A tryptophan in one of the target's loops marked this site, with lysines and a proline- and valine-rich loop nearby. The target was a replication protein from Bacillaceae, possibly a single domain of it, and the binder was a helical miniprotein of 70 residues.

Target: MKYSQEQLTKHFGHPAGFSRTSNTLIRLFTLLESFNSDTAGLYAYLRSCRNTTDPKMQGIVWRSPEYLQAQSGLGRKAFDSRLAVLKKYGLVDTVKSPVVANKDYFVVLDPLSRDEFITRYPDQIDAFFTVVDEINDRTAADRDRR

Starting binder: SDYASMSEEELVKALKDSLTSFKEEVRQNPDKRNEIAEKYEDRIFEIMELHPDNARVLEYAWDVFTQMAQ

Predicted starting complex, target first:
Amino acid sequence: MKYSQEQLTKHFGHPAGFSRTSNTLIRLFTLLESFNSDTAGLYAYLRSCRNTTDPKMQGIVWRSPEYLQAQSGLGRKAFDSRLAVLKKYGLVDTVKSPVVANKDYFVVLDPLSRDEFITRYPDQIDAFFTVVDEINDRTAADRDRR
Amino acid sequence: SDYASMSEEELVKALKDSLTSFKEEVRQNPDKRNEIAEKYEDRIFEIMELHPDNARVLEYAWDVFTQMAQ
């Protein structure tokens, strides 16, 4: 084996581990402008890296942006553009290190609840239901044809 | 170092030793405090990430961060 089990766990987590993804993130935030599947995927990746066990360190991702980009599978331009969308919609922020001068961390924030999202983005919800109505109308029309 | 496979007692000792080493390295070379701090900050974050369910290790890691920030 070229790599030790300890190196593999350090970079990829325990092999029995898993990450959960919010339905609000995957099914609702994707209705927002520029928020596509790659954006949701980047959020899920960053969330898998965040510290969740210490209230004072909640949400911090300590690894460098270069490391995160490499492990995300995105090119530099795509990483930067998807990250900007995450920041625009309040899913990622930055904070300064209290220990190291001139060093920032990403902070991965929780998505809005379903009710909060609907309250804030009702037009995007309405647009989606318009699409659903159009699909249902086409399906009914197709079934009536001979 | 192989933090993923360490016991709780070994990790607490590594955290104590890291704080002691941080203080001594800064004392010997104060002009490099930021570089030294980053080395130990990265180490502590790695330990926390590898043992996210160990409350004692996480509390000790936080204590070390607090003392490094002083």
């Amino acid at each position: 084996m070229k790599y030790s089990q300890e190196q593999l766990t350090k970079h990829f987590g325990h092999p029995a581990g898993f990450s959960r993804t919010s339905n609000t993130l995957i099914r609702l935030f994707t209705l927002l402008e520029s928020f596509n599947s790659d954006t949701a995927g980047l959020y899920a990746y960053l969330r898998s890296c965040r510290n969740t066990t210490d209230p004072k360190m909640q949400g911090i991702v300590w690894r460098s942006p270069e490391y995160l980009q490499a492990q995300s599978g995105l090119g530099r331009k795509a990483f930067d553009s998807r990250l900007a969308v995450l920041k625009k919609y309040g899913l990622v922020d930055t904070v300064k290190s209290p220990v190291v001068a001139n060093k920032d961390y990403f902070v991965v924030l929780d998505p809005l609840s379903r009710d909060e999202f609907i309250t804030r983005y009702p037009d995007q919800i309405d647009a989606f239901f318009t699409v659903v109505d159009e699909i249902n109308d086409r399906t009914a029309a197709d079934r009536d044809r001979r | 170092s192989d933090y993923a496979s360490m016991s709780e007692e070994e990790l607490v000792k590594a955290l104590k030793d890291s704080l002691t080493s941080f203080k001594e390295e800064v004392r010997q070379n104060p002009d490099k405090r930021n570089e030294i701090a980053e080395k130990y900050e990265d180490r502590i974050f790695e330990i926390m990430e590898l043992h996210p369910d160990n409350a004692r290790v996480l509390e000790y890691a936080w204590d070390v961060f607090t003392q490094m920030a002083q």

Every complex described here was modelled, and every outcome was predicted rather than measured. Each design was made from the best one so far, the parent sequence, and compared with it.

The first design combined Ala37Gln/Asp42Asn in the binder's second helix. Ala37 had grazed target Val99 and Val100, while Asp42 had rested on target Trp62 and formed a salt bridge with Lys103. Relative to the parent sequence, the pair weakened the predicted association. No reliable pose emerged, so lost charge and added bulk could not be separated as causes.

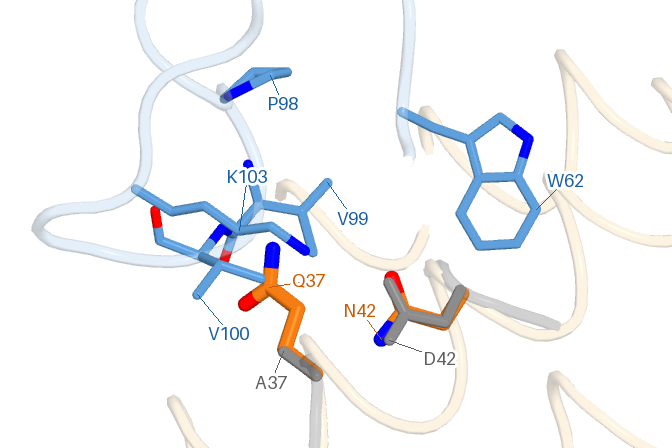
Ala37Gln/Asp42Asn overlaid on the parent pose near target Trp62, Val99, Val100 and Lys103, with old side chains gray, new ones orange and target residues blue. In every panel, a dashed line is a polar contact in that particular model; some don't hold up in repeat predictions, and the text doesn't count them.

Glu41Phe, in the same helix, replaced a glutamate that hydrogen-bonded to target Ser97 and Tyr105, lay against Val100 and paired with Lys103. Predicted affinity fell below that of the parent sequence, and the binder could not be placed with confidence. A bulky ring probably suited this partly polar spot poorly.

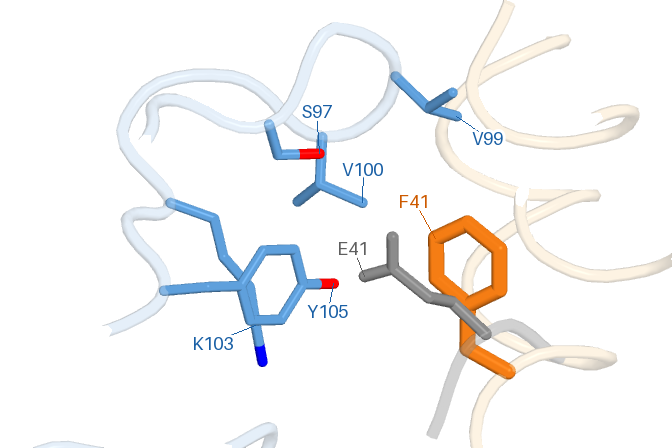
Glu41Phe beside target Ser97, Val100, Lys103 and Tyr105.

Glu46Ala shortened a second-helix side chain that bridged to target Lys10 and touched Trp62. Computed affinity was essentially retained. The alanine still reached the target tryptophan, and the salt bridge had apparently contributed little.

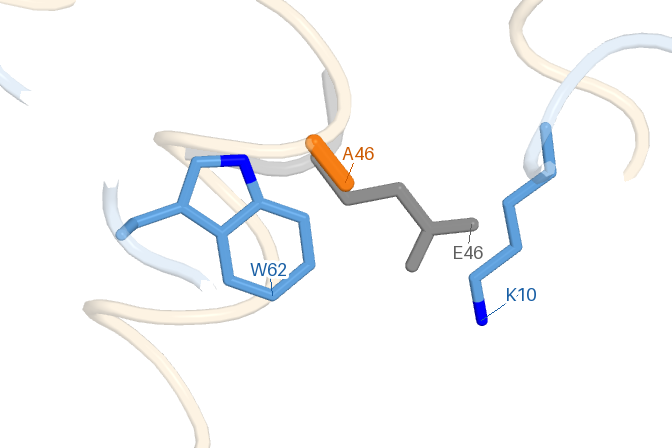
Glu46Ala beside target Lys10 and Trp62.

Glu46Lys reversed the charge of that same partner of target Lys10. According to the model, this likely diminished binding, and no dependable pose was found. Since alanine had been tolerated, repulsion between the lysines was a better explanation than loss of the acid.

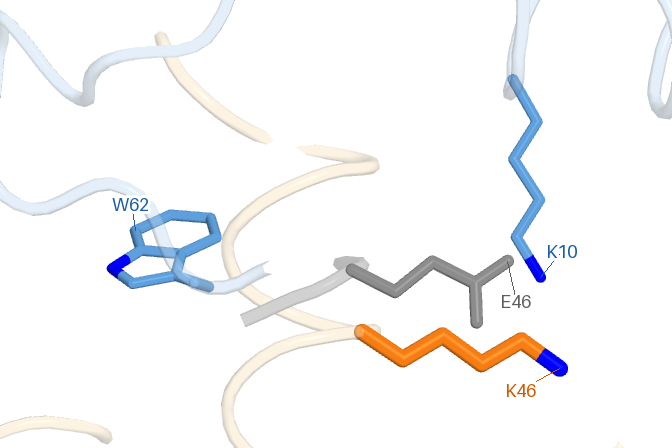
Glu46Lys beside target Lys10 and Trp62.

Asp2Met changed the binder's N-terminal loop, where the aspartate lay against the like-charged target Glu6. The substitution weakened the modelled association and left the pose uncertain. Removing a repulsion might have been expected to help, and the contacts did not explain the result.

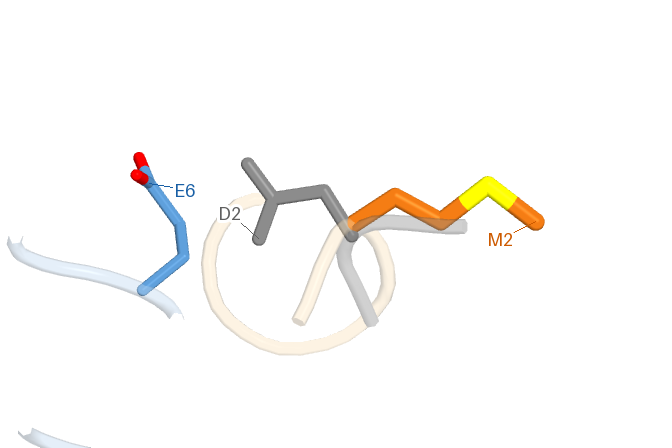
Asp2Met overlaid on the parent pose near target Glu6.

Trp62Phe concerned the binder's own tryptophan, in its third helix, which leaned on target Asp54, Lys56 and Met57. Predicted affinity stayed about level with that of the parent sequence. The smaller ring kept only Met57, suggesting that this hydrophobic contact was the useful one.

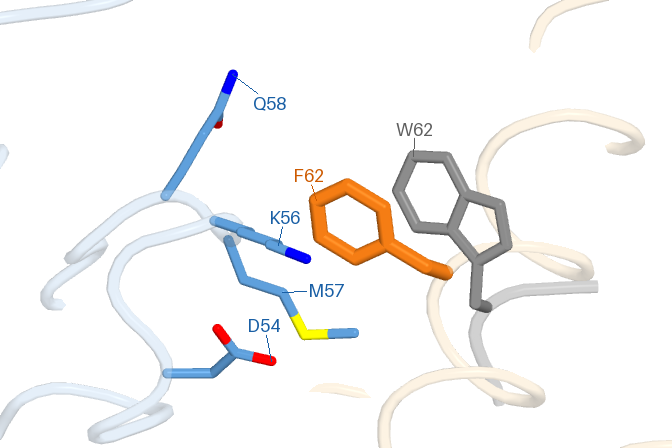
Binder Trp62Phe beside target Asp54, Lys56 and Met57.

Next came Asp17Ser/Ala69Gly. Asp17, in the first helix, had no lasting contact with the target, and Ala69, at the end of the third, only brushed target Pro98 and Val99. Computed affinity improved greatly, and this design became the parent sequence. Neither new residue gained a contact, but the binder shifted. Its Ala37 settled on target Val100, Asp42 paired with Lys10, and Glu41 reached Trp62 while losing its hydrogen bond to Ser97. The gain plausibly came from this repositioning, though neither substitution could be credited alone.

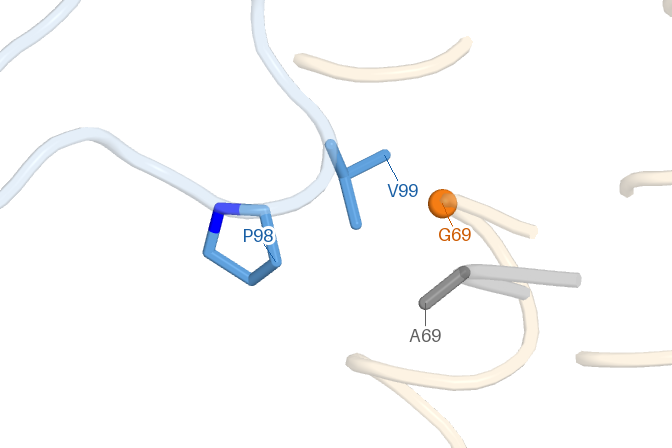
Ala69Gly beside target Pro98 and Val99.

Trp62Ile/Met68Val put β-branched residues into the third helix. In the shifted pose, binder Trp62 had lain on target Ile60 and Pro98, and Met68 on Val99. The model indicated much poorer binding, with no credible pose. Shorter side chains may have failed to reach the target, and β-branching tends to destabilize helices, but either substitution could have been responsible.

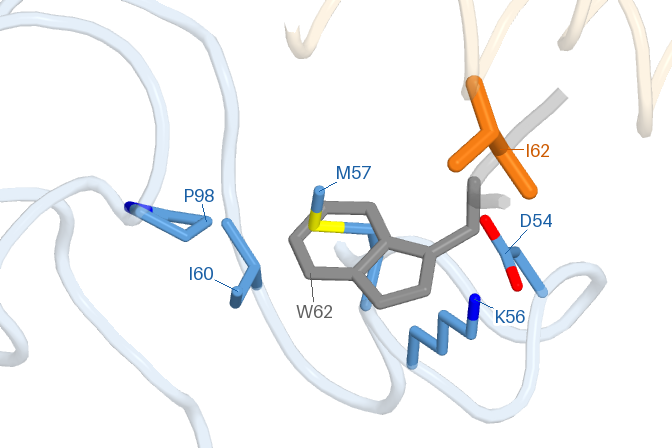
Binder Trp62Ile near target Met57, Ile60 and Pro98.

In Tyr3Glu/Glu41Thr, the N-terminal tyrosine had only skimmed target Glu6, whereas Glu41 had been nestled among target Trp62, Val100, Lys103 and Tyr105, with a salt bridge to the lysine and a hydrogen bond to the tyrosine. The predicted association was little changed, and the parent sequence was kept. Glu3 made no stable contact, Thr41 touched target Val99, and binder Asp42 lost its pairing with Lys10. Binder Glu38 picked up a salt bridge to Lys103, which may have compensated for the missing glutamate.

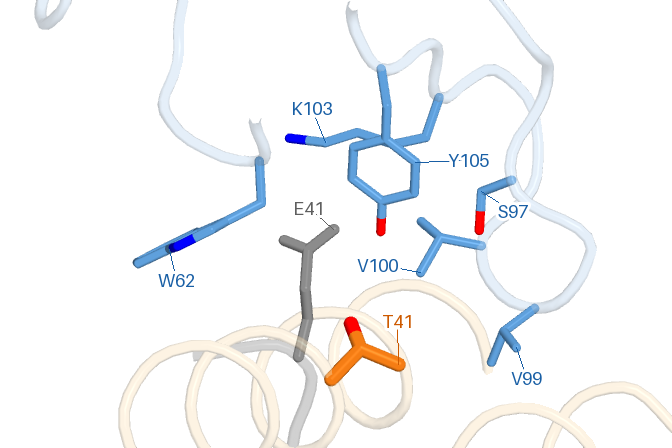
Glu41Thr among target Trp62, Val99, Val100, Lys103 and Tyr105.

Glu46Phe returned to a glutamate that now lay against target Lys10 and close to the like charge of Glu6. Predicted affinity rose above that of the parent sequence, and the substitution was carried forward. The ring spread across Glu6, Thr9 and Lys10 on the target's N-terminal helix. It probably covered the aliphatic parts of those side chains, which alanine would have been too small to do, without the repulsion that either charge could meet there.

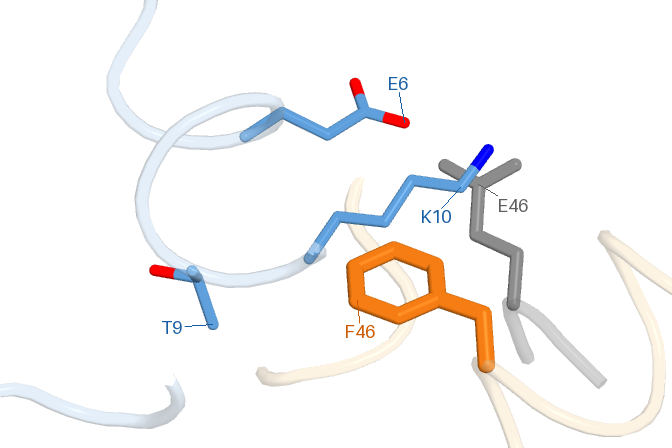
Glu46Phe beside target Glu6, Thr9 and Lys10.

Thr66Lys altered a third-helix residue resting on target Pro98. Computed affinity was about the same, and the substitution was not kept. The lysine hardly met the proline, so this contact seemed peripheral.

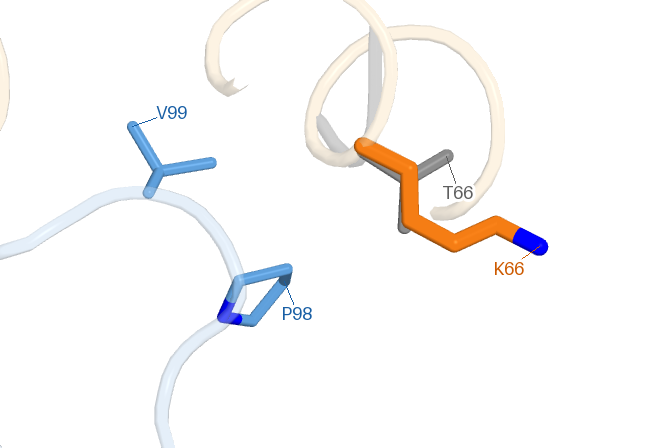
Thr66Lys beside target Pro98 and Val99.

Asp42Asn/Ala55Leu neutralized the aspartate that paired with target Lys10 and touched Trp62, and enlarged a third-helix alanine at the edge of target Asp54. The model pointed to a large loss of binding. Asn42 stayed on the tryptophan but hydrogen-bonded to Lys103 in place of the Lys10 salt bridge, and Leu55 only grazed Asp54 and Met57. Binder Glu41 lost its packing against target Trp62 and Lys103, and its hydrogen bond moved from Tyr105 to Ser97. Asn42 had now appeared in two weaker designs, which cast suspicion on it, although it was never tested alone.

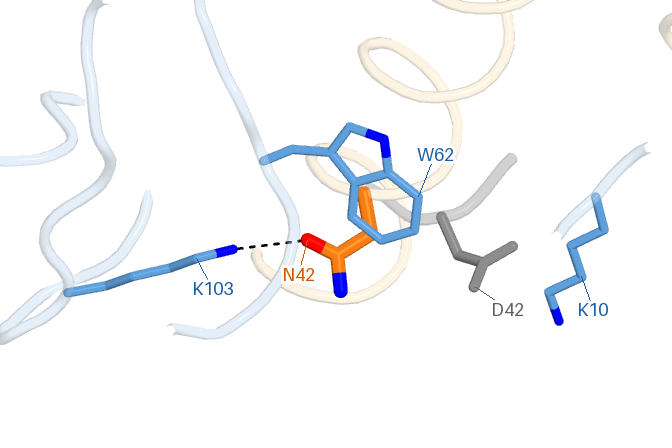
Asp42Asn among target Lys10, Trp62 and Lys103.

Glu49Asp/Glu59Met changed a second-helix glutamate that hydrogen-bonded to target Trp62 and paired with Arg63, along with a third-helix glutamate in glancing contact with target Met57. Together they weakened the predicted association. Asp49 kept the salt bridge but lost the hydrogen bond, and Met59 found no steady partner. Shorter reach at position 49, with no new contact in exchange, was one possible cause.

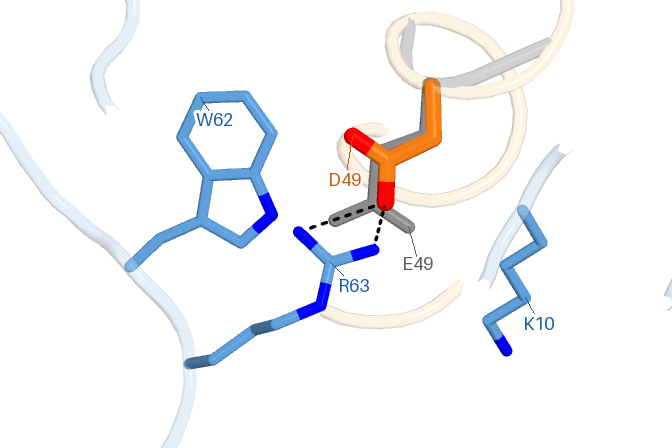
Glu49Asp near target Trp62 and Arg63, with the parent binder overlaid on the new pose.

Glu41Arg placed a long cation where the glutamate had bonded to target Lys103 and Tyr105 and packed against Trp62 and Val100. Predicted affinity dropped far below that of the parent sequence, with no trustworthy pose. Read alongside the phenylalanine and threonine designs, this suggested that the position tolerated a small polar residue but not bulk, least of all with a positive charge beside Lys103.

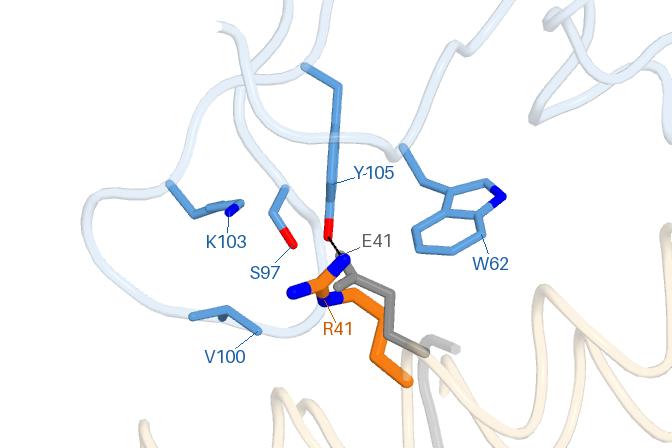
Glu41Arg among target Trp62, Val100, Lys103 and Tyr105.

Phe45Val/Phe65Asp removed aromatic rings from the second and third helices. Phe45 had sat among target Asn51, Ile60, Trp62 and Tyr105, and Phe65 against Pro98, Val99 and Tyr105. Computed affinity was greatly diminished, and the model could not settle on a pose. Valine would probably leave a cavity and aspartate would press a charge against nonpolar surface, though their shares of the loss were unknown.

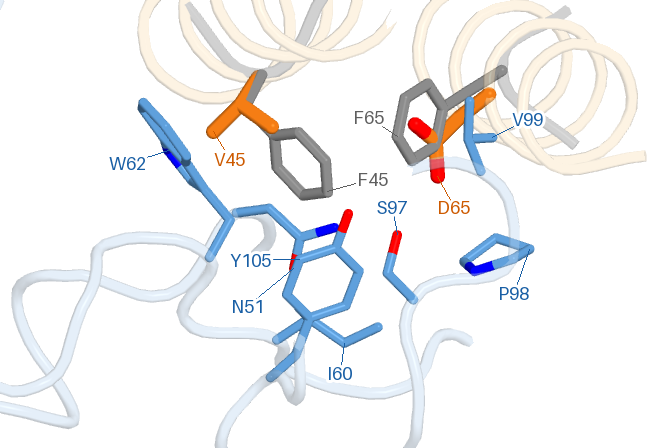
Phe45Val/Phe65Asp overlaid on the parent pose near target Ile60, Trp62, Pro98, Val99 and Tyr105.

Glu49Tyr exchanged the glutamate bonded to target Trp62 and Arg63 for an aromatic residue. By the model's account, this likely enhanced binding, and it was kept. Tyr49 lay over target Gly13, hydrogen-bonded to the backbone of His14 and made a main-chain hydrogen bond with Asn51. Binder Asp42 took over the hydrogen bond to target Trp62, and binder Met48 came against Thr52 and Met57, while a few contacts lapsed, including that of binder Glu41 with Val100. Glycine leaves its backbone exposed to a flat ring, and the new contacts apparently more than repaid the lost salt bridge.

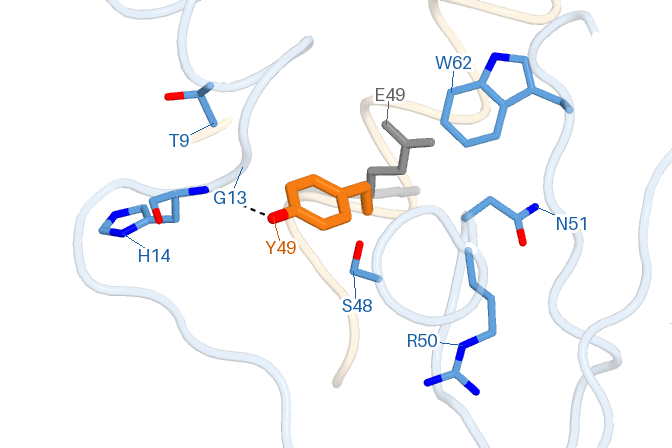
Glu49Tyr beside target Gly13, His14, Asn51 and Trp62.

That design was the best overall. It carried Asp17Ser/Glu46Phe/Glu49Tyr/Ala69Gly, had a confidently modelled interface and was predicted to bind far better than the starting binder.

Final binder: SDYASMSEEELVKALKSSLTSFKEEVRQNPDKRNEIAEKYEDRIFFIMYLHPDNARVLEYAWDVFTQMGQ

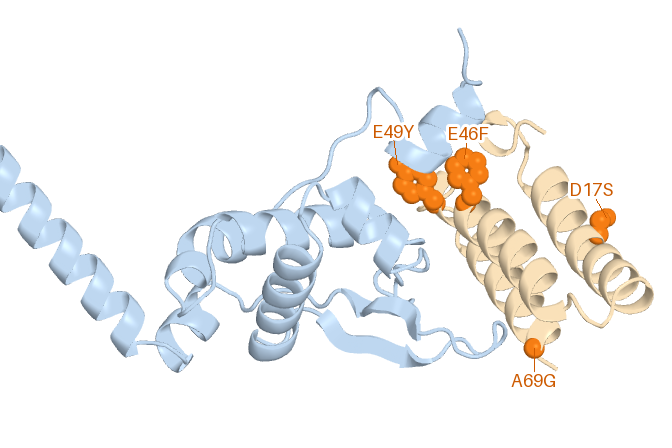
The final complex, with the target pale blue, the binder pale orange and side chains that differ from the start as orange spheres.

For this target, the predictions favored aromatic packing around a few well-placed acids. Binder Phe45 filled the space by target Ile60, Trp62 and Tyr105, while Phe65 and an aromatic residue at 62 covered Pro98, Val99 and Met57. Phenylalanine at 46 and tyrosine at 49 extended the interface to the target's N-terminal helix and the loop after it. Glu41 and Asp42 complemented target Lys103 and Lys10, although threonine at 41 was tolerated in one pairing. Ser17 and Gly69 were favored together, apparently through the pose they allowed. The predictions argued against positive charge at 41 or 46, bulk at 41 and methionine at 2 and, on the less direct evidence of paired substitutions, against neutralizing Asp42, shortening Glu49 or stripping the aromatic rings from 45, 62 and 65.